The binder covers a mixed surface on a bacterial methylated-DNA--protein-cysteine methyltransferase, a DNA repair protein. Strands, helices and loops all contribute, placing nonpolar side chains and exposed backbone among charged residues. The starting binder meets this surface with two helices and the loop between them.

Target: MQSALEPHIAVRRRNPGTKGGHHSRCLRPLETPLGAMLAGASDEGLGLLAFADQPNLESLLARLARDMGGGFERGDHPILDQLQIELEEYFNGPRKAFEVPLQLRGSDFQRAVWHGLAEIPWGQTESYGALAARVGFPGASRAVGSANGDNRLAIVLPCHRVLRADGGLSGYAGGVWRKRRLLELEQDRA

Starting binder: DERRRRREENEEFVDELFEFLLEMFLRHRRRRGPDGPDGDPPSVFEFVPHLARIVKFLKKFLRA

The predicted pose of the binder on its target:
Amino acid sequence: MQSALEPHIAVRRRNPGTKGGHHSRCLRPLETPLGAMLAGASDEGLGLLAFADQPNLESLLARLARDMGGGFERGDHPILDQLQIELEEYFNGPRKAFEVPLQLRGSDFQRAVWHGLAEIPWGQTESYGALAARVGFPGASRAVGSANGDNRLAIVLPCHRVLRADGGLSGYAGGVWRKRRLLELEQDRA
Amino acid sequence: DERRRRREENEEFVDELFEFLLEMFLRHRRRRGPDGPDGDPPSVFEFVPHLARIVKFLKKFLRA
Repeated sequence: MQSALEPHIAVRRRNPGTKGGHHSRCLRPLETPLGAMLAGASDEGLGLLAFADQPNLESLLARLARDMGGGFERGDHPILDQLQIELEEYFNGPRKAFEVPLQLRGSDFQRAVWHGLAEIPWGQTESYGALAARVGFPGASRAVGSANGDNRLAIVLPCHRVLRADGGLSGYAGGVWRKRRLLELEQDRA
Repeated sequence: DERRRRREENEEFVDELFEFLLEMFLRHRRRRGPDGPDGDPPSVFEFVPHLARIVKFLKKFLRA
């Protein structure tokens, strides 16, 4: 087990030569086949990708303001440009995994769950209980559900791939209809 | 002065974000239609107050 350092989807190092100025912390609206989203990034990675109508958006923004030390500003950012391309490839073509750098901050439990989400392959699903056991917290399926609800990076961290043991969808911050659509998309291309 | 210019830029950004998100929401509704009983998107009357809260939060946040 890694005792230190960066998990494969965790916070990336700051890009050299870029400071926390206007160009390094940006918010951008994105249009997707599933509706409008808000994306936020810094030099350390993508920190927000959420549906504009999801009820918890304000709380996610508040949490990100704390985590990123000064919040987001208007502007272009290469990570958001990369995200837009990768999302287009995901919805329209061959992309099954995201390469955009991620900045994830949260409790030790939240990060364990979020890293576990990233390992669920495209086109596959996992139960809440199985995920809980796999990330080291057997019996914590309800708490895994809560961490999934606090997911900062819809689609890119695939909480839509986590189902009840009976195959039921349970919930999704962007609405169950979006969870169903994402699962259908990933089955049609299998 | 620089503070005034920065405040004006932040206000413009938030206003543009509001317009973009609202426009994208309305465009998505026109293209999709209802998704059935469990999948209907929020109405304009639900989304506009939600977006207003996000805008209000962002205005406070950008001043900090």

All structures and effects on binding described here are computed, not measured. Each design is compared with its parent, the best binder up to that point.

The first design has aspartate in place of Phe61, which packs against the target's Ala65 from the binder's second helix. Computationally, it binds comparably to the parent, which is retained. The aspartate lies against the target's Gly71 and hydrogen-bonds to the backbone of Phe72, perhaps making up for the lost ring.

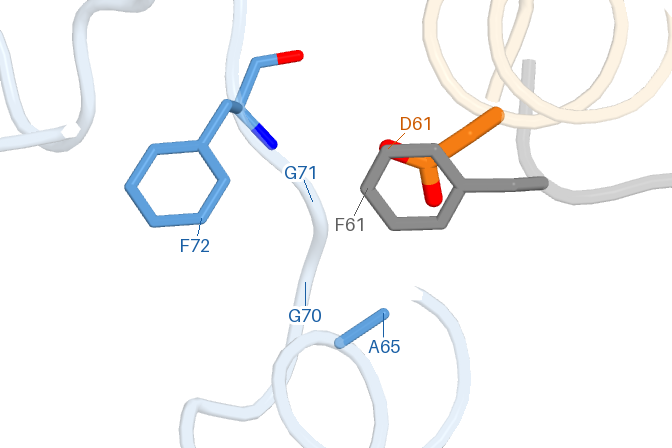
Aspartate in place of Phe61 near the target's Ala65, Gly71 and Phe72, with the old side chain gray, the new one orange and target residues blue. Dashes in these pictures mark polar contacts in a single prediction; only those that persist from model to model count as bonds in the text.

The next design puts methionine in place of Phe13 and leucine in place of Met24, both in the first helix. On the target, Phe13 touches Leu27, Glu73 and Arg74, while Met24 lies across Pro29, Leu30, Glu31 and Ala36. With these substitutions the predicted interaction is undermined, and both are dropped. Met13 reaches only Arg74, Leu24 keeps only Glu31 and Ala36, and the binder's Glu16 loses its salt bridge to Arg74. Thinner packing is a likely cause, though the loss cannot be assigned to either substitution.

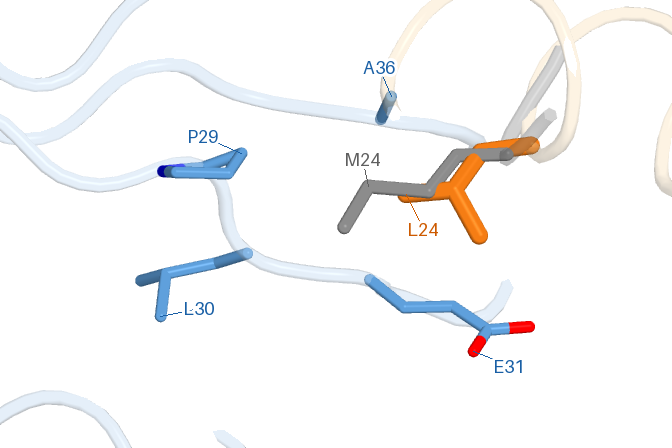
Leucine in place of Met24, with the target's Pro29, Leu30, Glu31 and Ala36.

Lysine in place of Glu16 reverses the charge that pairs with the target's Arg74. For predicted binding, this is inconsequential, and the parent stands. The lysine finds no steady partner, so the salt bridge seems to be worth little, as is common where water competes for exposed charges.

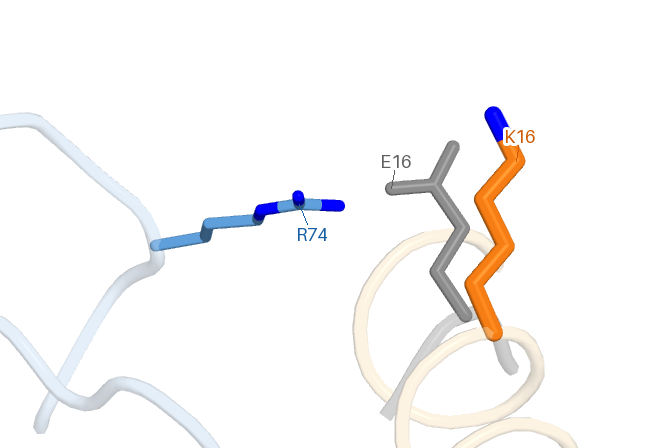
Lysine in place of Glu16, with the target's Arg74.

Arginine in place of the same Glu16 comes with threonine in place of Arg31, which has no steady target contact. The computed binding is comparable to the parent's, and neither is kept. Neither new residue settles on the target, again suggesting that the bridge to Arg74 is dispensable.

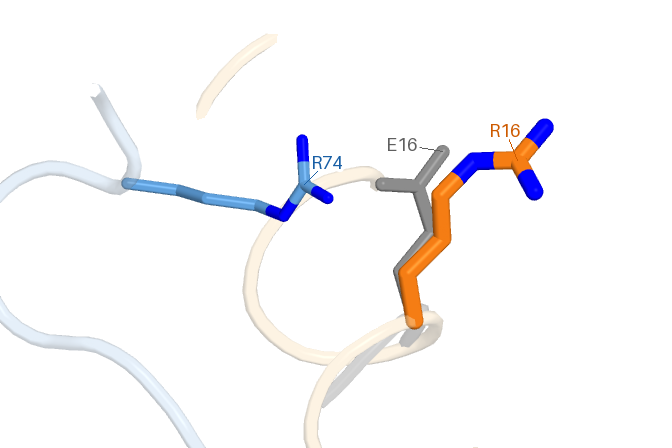
Arginine in place of Glu16, with the target's Arg74.

Another design has isoleucine in place of Phe25 and tyrosine in place of Arg53. The old residues only graze the target, at Ala36 and Glu58 respectively. The predicted interaction is severely undermined, and the pair is discarded. No reliable bound arrangement emerges. Such light contacts do not explain the loss, although either residue might support the binder's own fold.

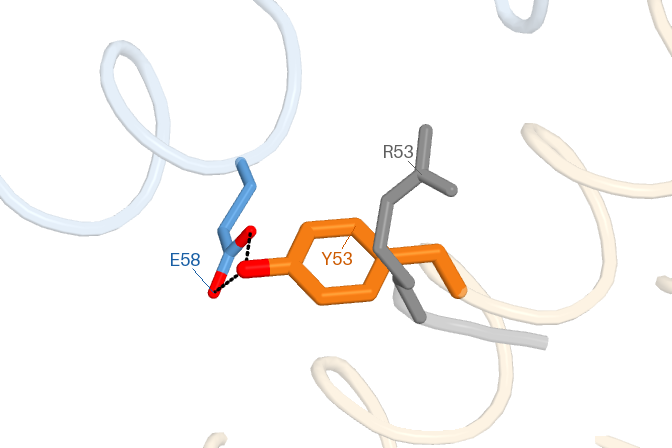
Tyrosine in place of Arg53, with the target's Glu58.

Tyrosine in place of Met24 alters the side chain that spans the target's Pro29 to Glu31 and Ala36. For predicted binding, this is very harmful, and methionine stays. The model cannot place the binder with confidence. A rigid, bulky ring probably fails to fit where a flexible chain can follow the strands.

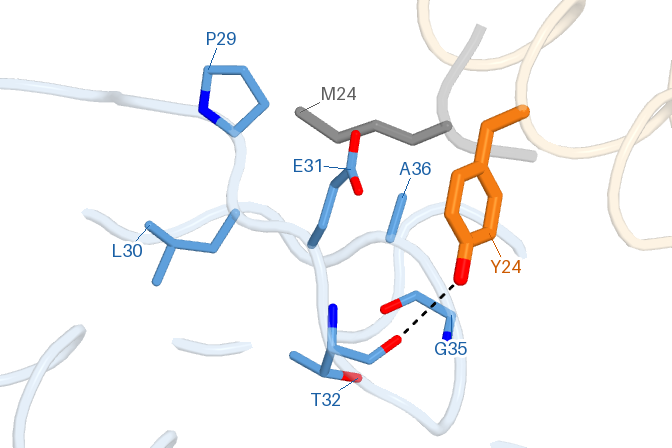
Tyrosine in place of Met24, with the target's Pro29, Glu31, Gly35 and Ala36.

Valine in place of Phe57 shrinks a side chain resting on the target's helical residues Glu58, Leu61 and Ala62. Computationally, this binder matches the parent and does not replace it. Valine keeps Glu58 and Leu61, while the binder's Arg53 gains a salt bridge to Glu58. The full ring appears unnecessary.

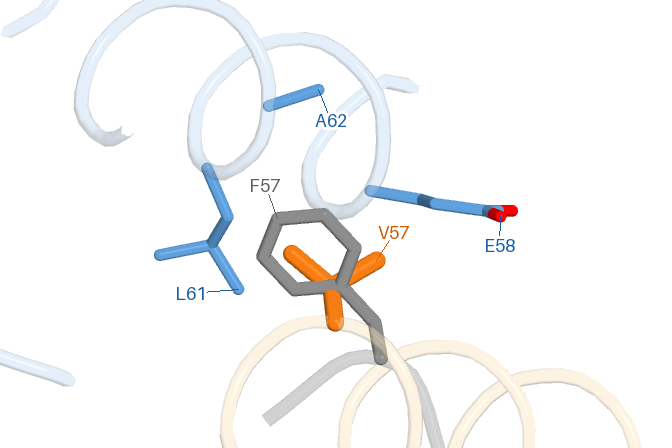
Valine in place of Phe57, with the target's Glu58, Leu61 and Ala62.

Tyrosine in place of Phe61 adds a hydroxyl to the ring that touches the target's Ala65. The predicted interaction is undisturbed, and the parent is retained. Tyrosine keeps Ala65, extends along the target's Gly70 to Phe72 and hydrogen-bonds to the Gly70 backbone. Since aspartate also serves here, the position seems permissive, and extra contacts need not bring a gain.

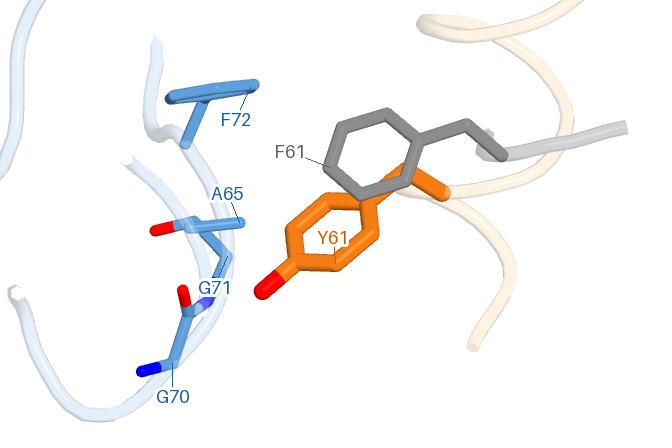
Tyrosine in place of Phe61, with the target's Ala65, Gly70, Gly71 and Phe72.

Methionine in place of Arg32 changes a loop residue that packs against the target's Trp177. For predicted binding, this is beneficial, and the design becomes the parent. Methionine makes no steady target contact, so new packing is not the explanation. Removing a positive charge near the target's Arg180 and Arg181 may relieve repulsion.

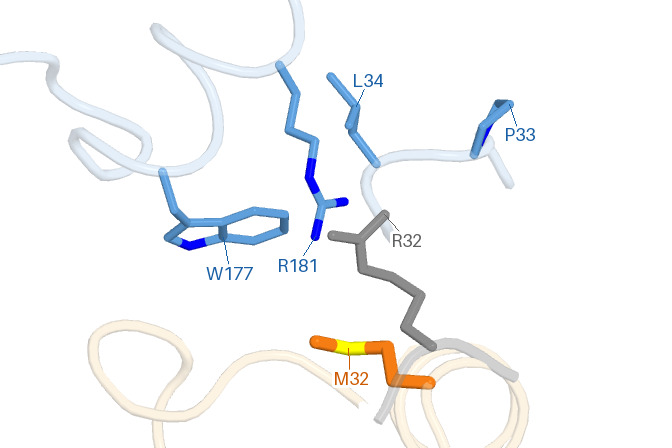
Methionine in place of Arg32, with the target's Leu34, Trp177 and Arg181.

Glutamine is then tried in place of His28, which packs against the target's Leu34, Gly35 and Trp177 and hydrogen-bonds to the Pro33 backbone. Computationally, this binder compares unfavorably with the parent and is set aside. Glutamine holds only Gly35, through packing and a hydrogen bond to its backbone. That bond apparently cannot replace a flat ring against Leu34 and Trp177.

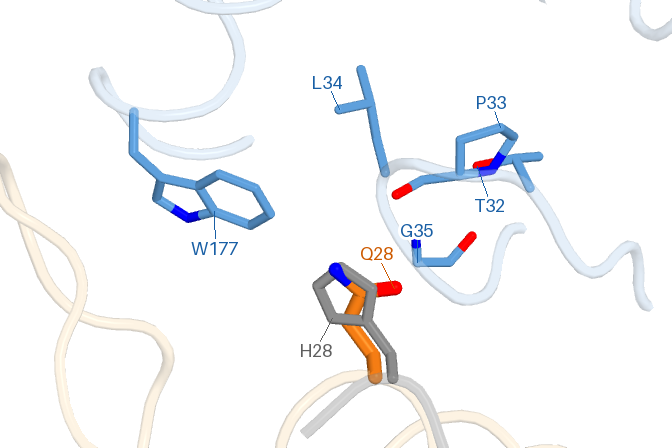
Glutamine in place of His28, with the target's Pro33, Leu34, Gly35 and Trp177.

Proline in place of Ala64 alters the binder's C-terminal residue, which has no steady target contact. The predicted interaction is reinforced, and proline is carried forward. It makes no steady contact either, but the binder's distant Gly39 gains a backbone hydrogen bond to the target's Trp177. Any effect is presumably indirect, and the contacts leave its cause unclear.

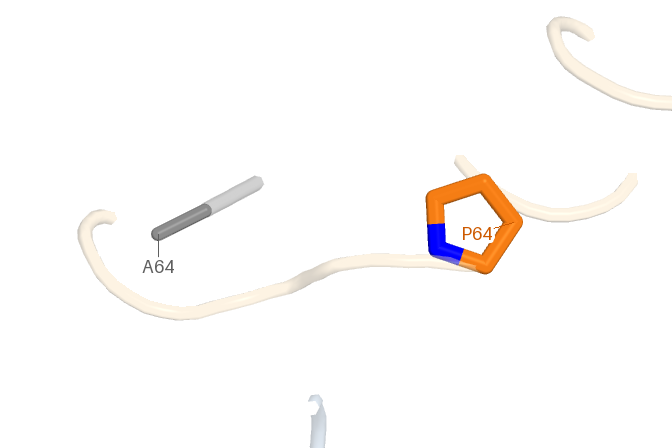
Proline in place of Ala64, with the old binder laid onto the new pose and no target residue close enough to draw.

Glutamine in place of Glu12 is paired with lysine in place of Arg63. Glu12 brushes the target's Arg74, and Arg63 has no steady partner. For predicted binding, the pair is inconsequential and is not kept. Neither new residue engages the target, and the binder loses Leu21's contact with Ala52 and Arg31's salt bridge to Glu31, suggesting that these are minor.

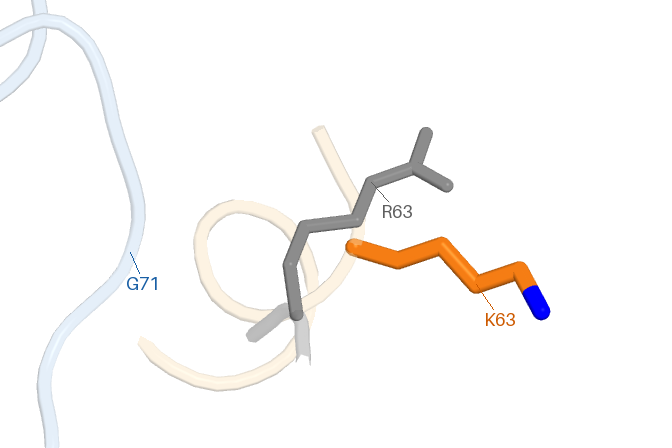
Lysine in place of Arg63, with the target's Gly71.

Arginine in place of His50 changes a second-helix residue that hydrogen-bonds to the backbone of the target's Ala52 and packs against Asp53. Computationally, this binder fares far worse than the parent, so histidine stays. Arginine bonds to the Asp53 backbone instead and lies against the target's Pro55, while the binder's His28 loses its bond to Pro33. The longer side chain probably overshoots a site suited to a compact ring, despite the acidic neighbor.

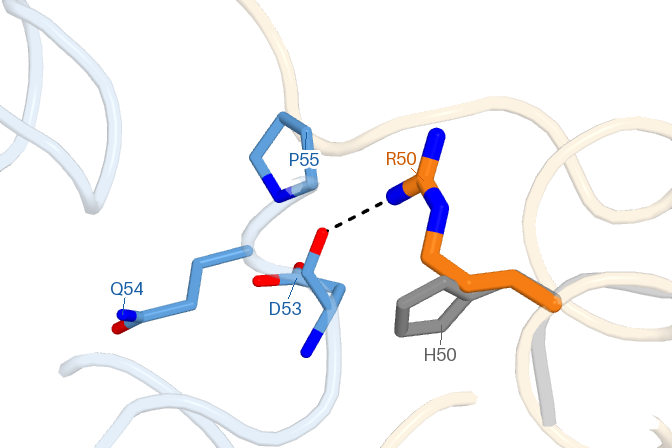
Arginine in place of His50, with the old binder laid onto the new pose beside the target's Asp53, Gln54 and Pro55.

Phenylalanine is next introduced in place of both Asn10 and His28. Asn10 only skims the target's Phe72, whereas His28 contacts Pro33, Leu34, Gly35 and Trp177. With these substitutions the predicted interaction is reinforced, and the design becomes the parent. Phe10 packs against the target's Phe72 and Glu73, and Phe28 keeps Leu34, Gly35 and Trp177 without the hydrogen bond. The binder's Arg6 gains a salt bridge to Glu73, while its Arg31 loses one to Glu31. Greater nonpolar burial plausibly helps, but neither ring can be credited separately.

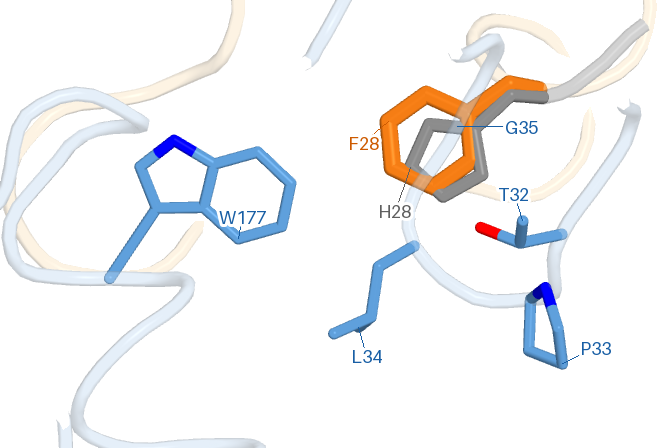
Phenylalanine in place of His28, with the target's Pro33, Leu34, Gly35 and Trp177.

Tyrosine in place of Arg27 accompanies arginine in place of Asp40. Arg27 forms a salt bridge with the target's Glu31, and Asp40 lightly touches Trp177. For predicted binding, the pair is very harmful and is rejected. The new residues only graze those same partners. The binder's Met24 also slips off Pro29 and Leu30, and its Arg6 parts from Glu73. The lost Glu31 bridge may be responsible, but so may the added positive charge in the loop.

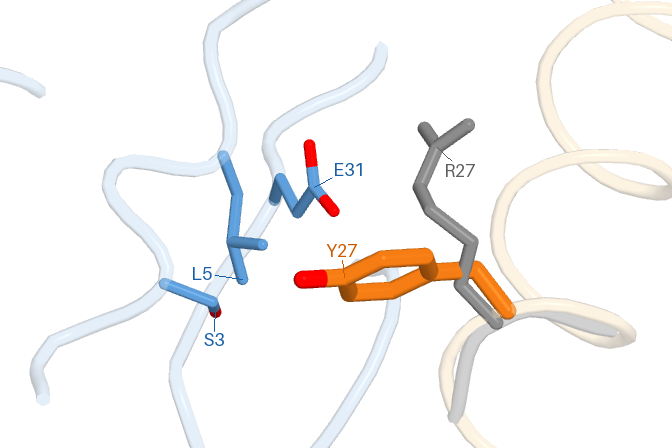
Tyrosine in place of Arg27, with the old binder laid onto the new pose beside the target's Ser3, Leu5 and Glu31.

Tryptophan in place of Glu9, which brushes the target's Arg74, is combined with proline in place of Arg27, the partner of the target's Glu31. Computationally, this binder falls far below the parent and is discarded. It has no dependable modelled position on the target. Proline removes the charge and probably distorts the first helix, although the bulky tryptophan may contribute.

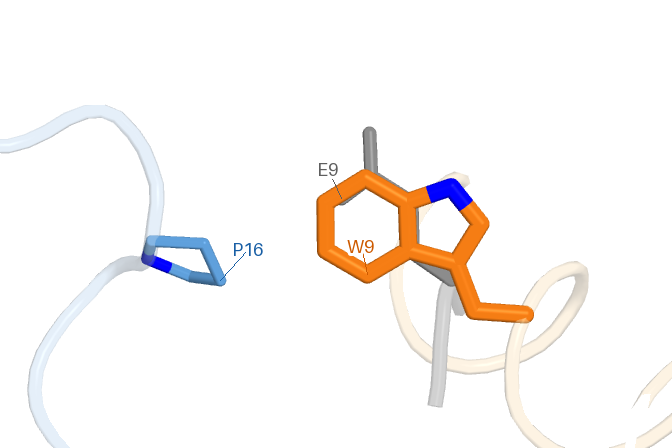
Tryptophan in place of Glu9, with the target's Pro16.

The best design overall carries Phe10, Phe28, Met32 and Pro64. It is predicted to bind far better than the starting binder, through a confidently modelled interface.

Final binder: DERRRRREEFEEFVDELFEFLLEMFLRFRRRMGPDGPDGDPPSVFEFVPHLARIVKFLKKFLRP

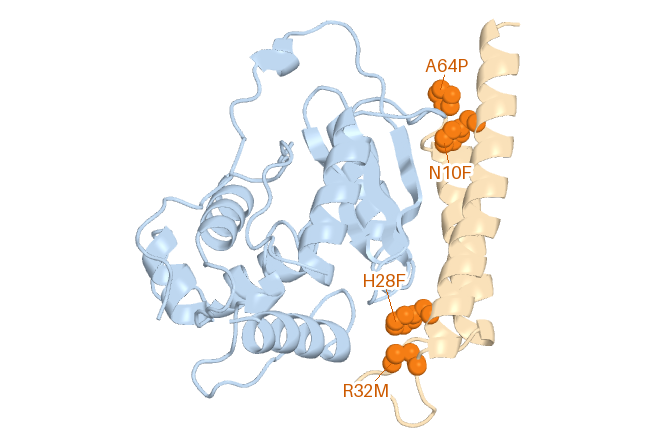
The whole final complex, with the target pale blue, the binder pale orange and side chains that differ from the start as orange spheres.

The predictions favor a binder whose first helix lays nonpolar side chains along the target's strands: Phe13 on Leu27, Leu17, Phe20 and Leu21 around Pro29, and flexible Met24 reaching Ala36. Rings flank this row, at position 10 against the target's Phe72 and position 28 against Leu34 and Trp177. From the second helix, compact His50 meets the backbone of the target's Ala52, while Ile54 and Leu58 add nonpolar packing. Of these residues, Leu17, Phe20, Leu21, Ile54 and Leu58 are supported only by their modelled contacts. Arg27 opposite the target's Glu31 appears worth keeping, though it is never changed alone, and methionine at 32 and proline at 64 are favored without steady contacts. Binder positions 16, 57 and 61 tolerate the alternatives tried. The predictions argue against tyrosine at 24, glutamine at 28, arginine at 50 and, less certainly, proline within the first helix.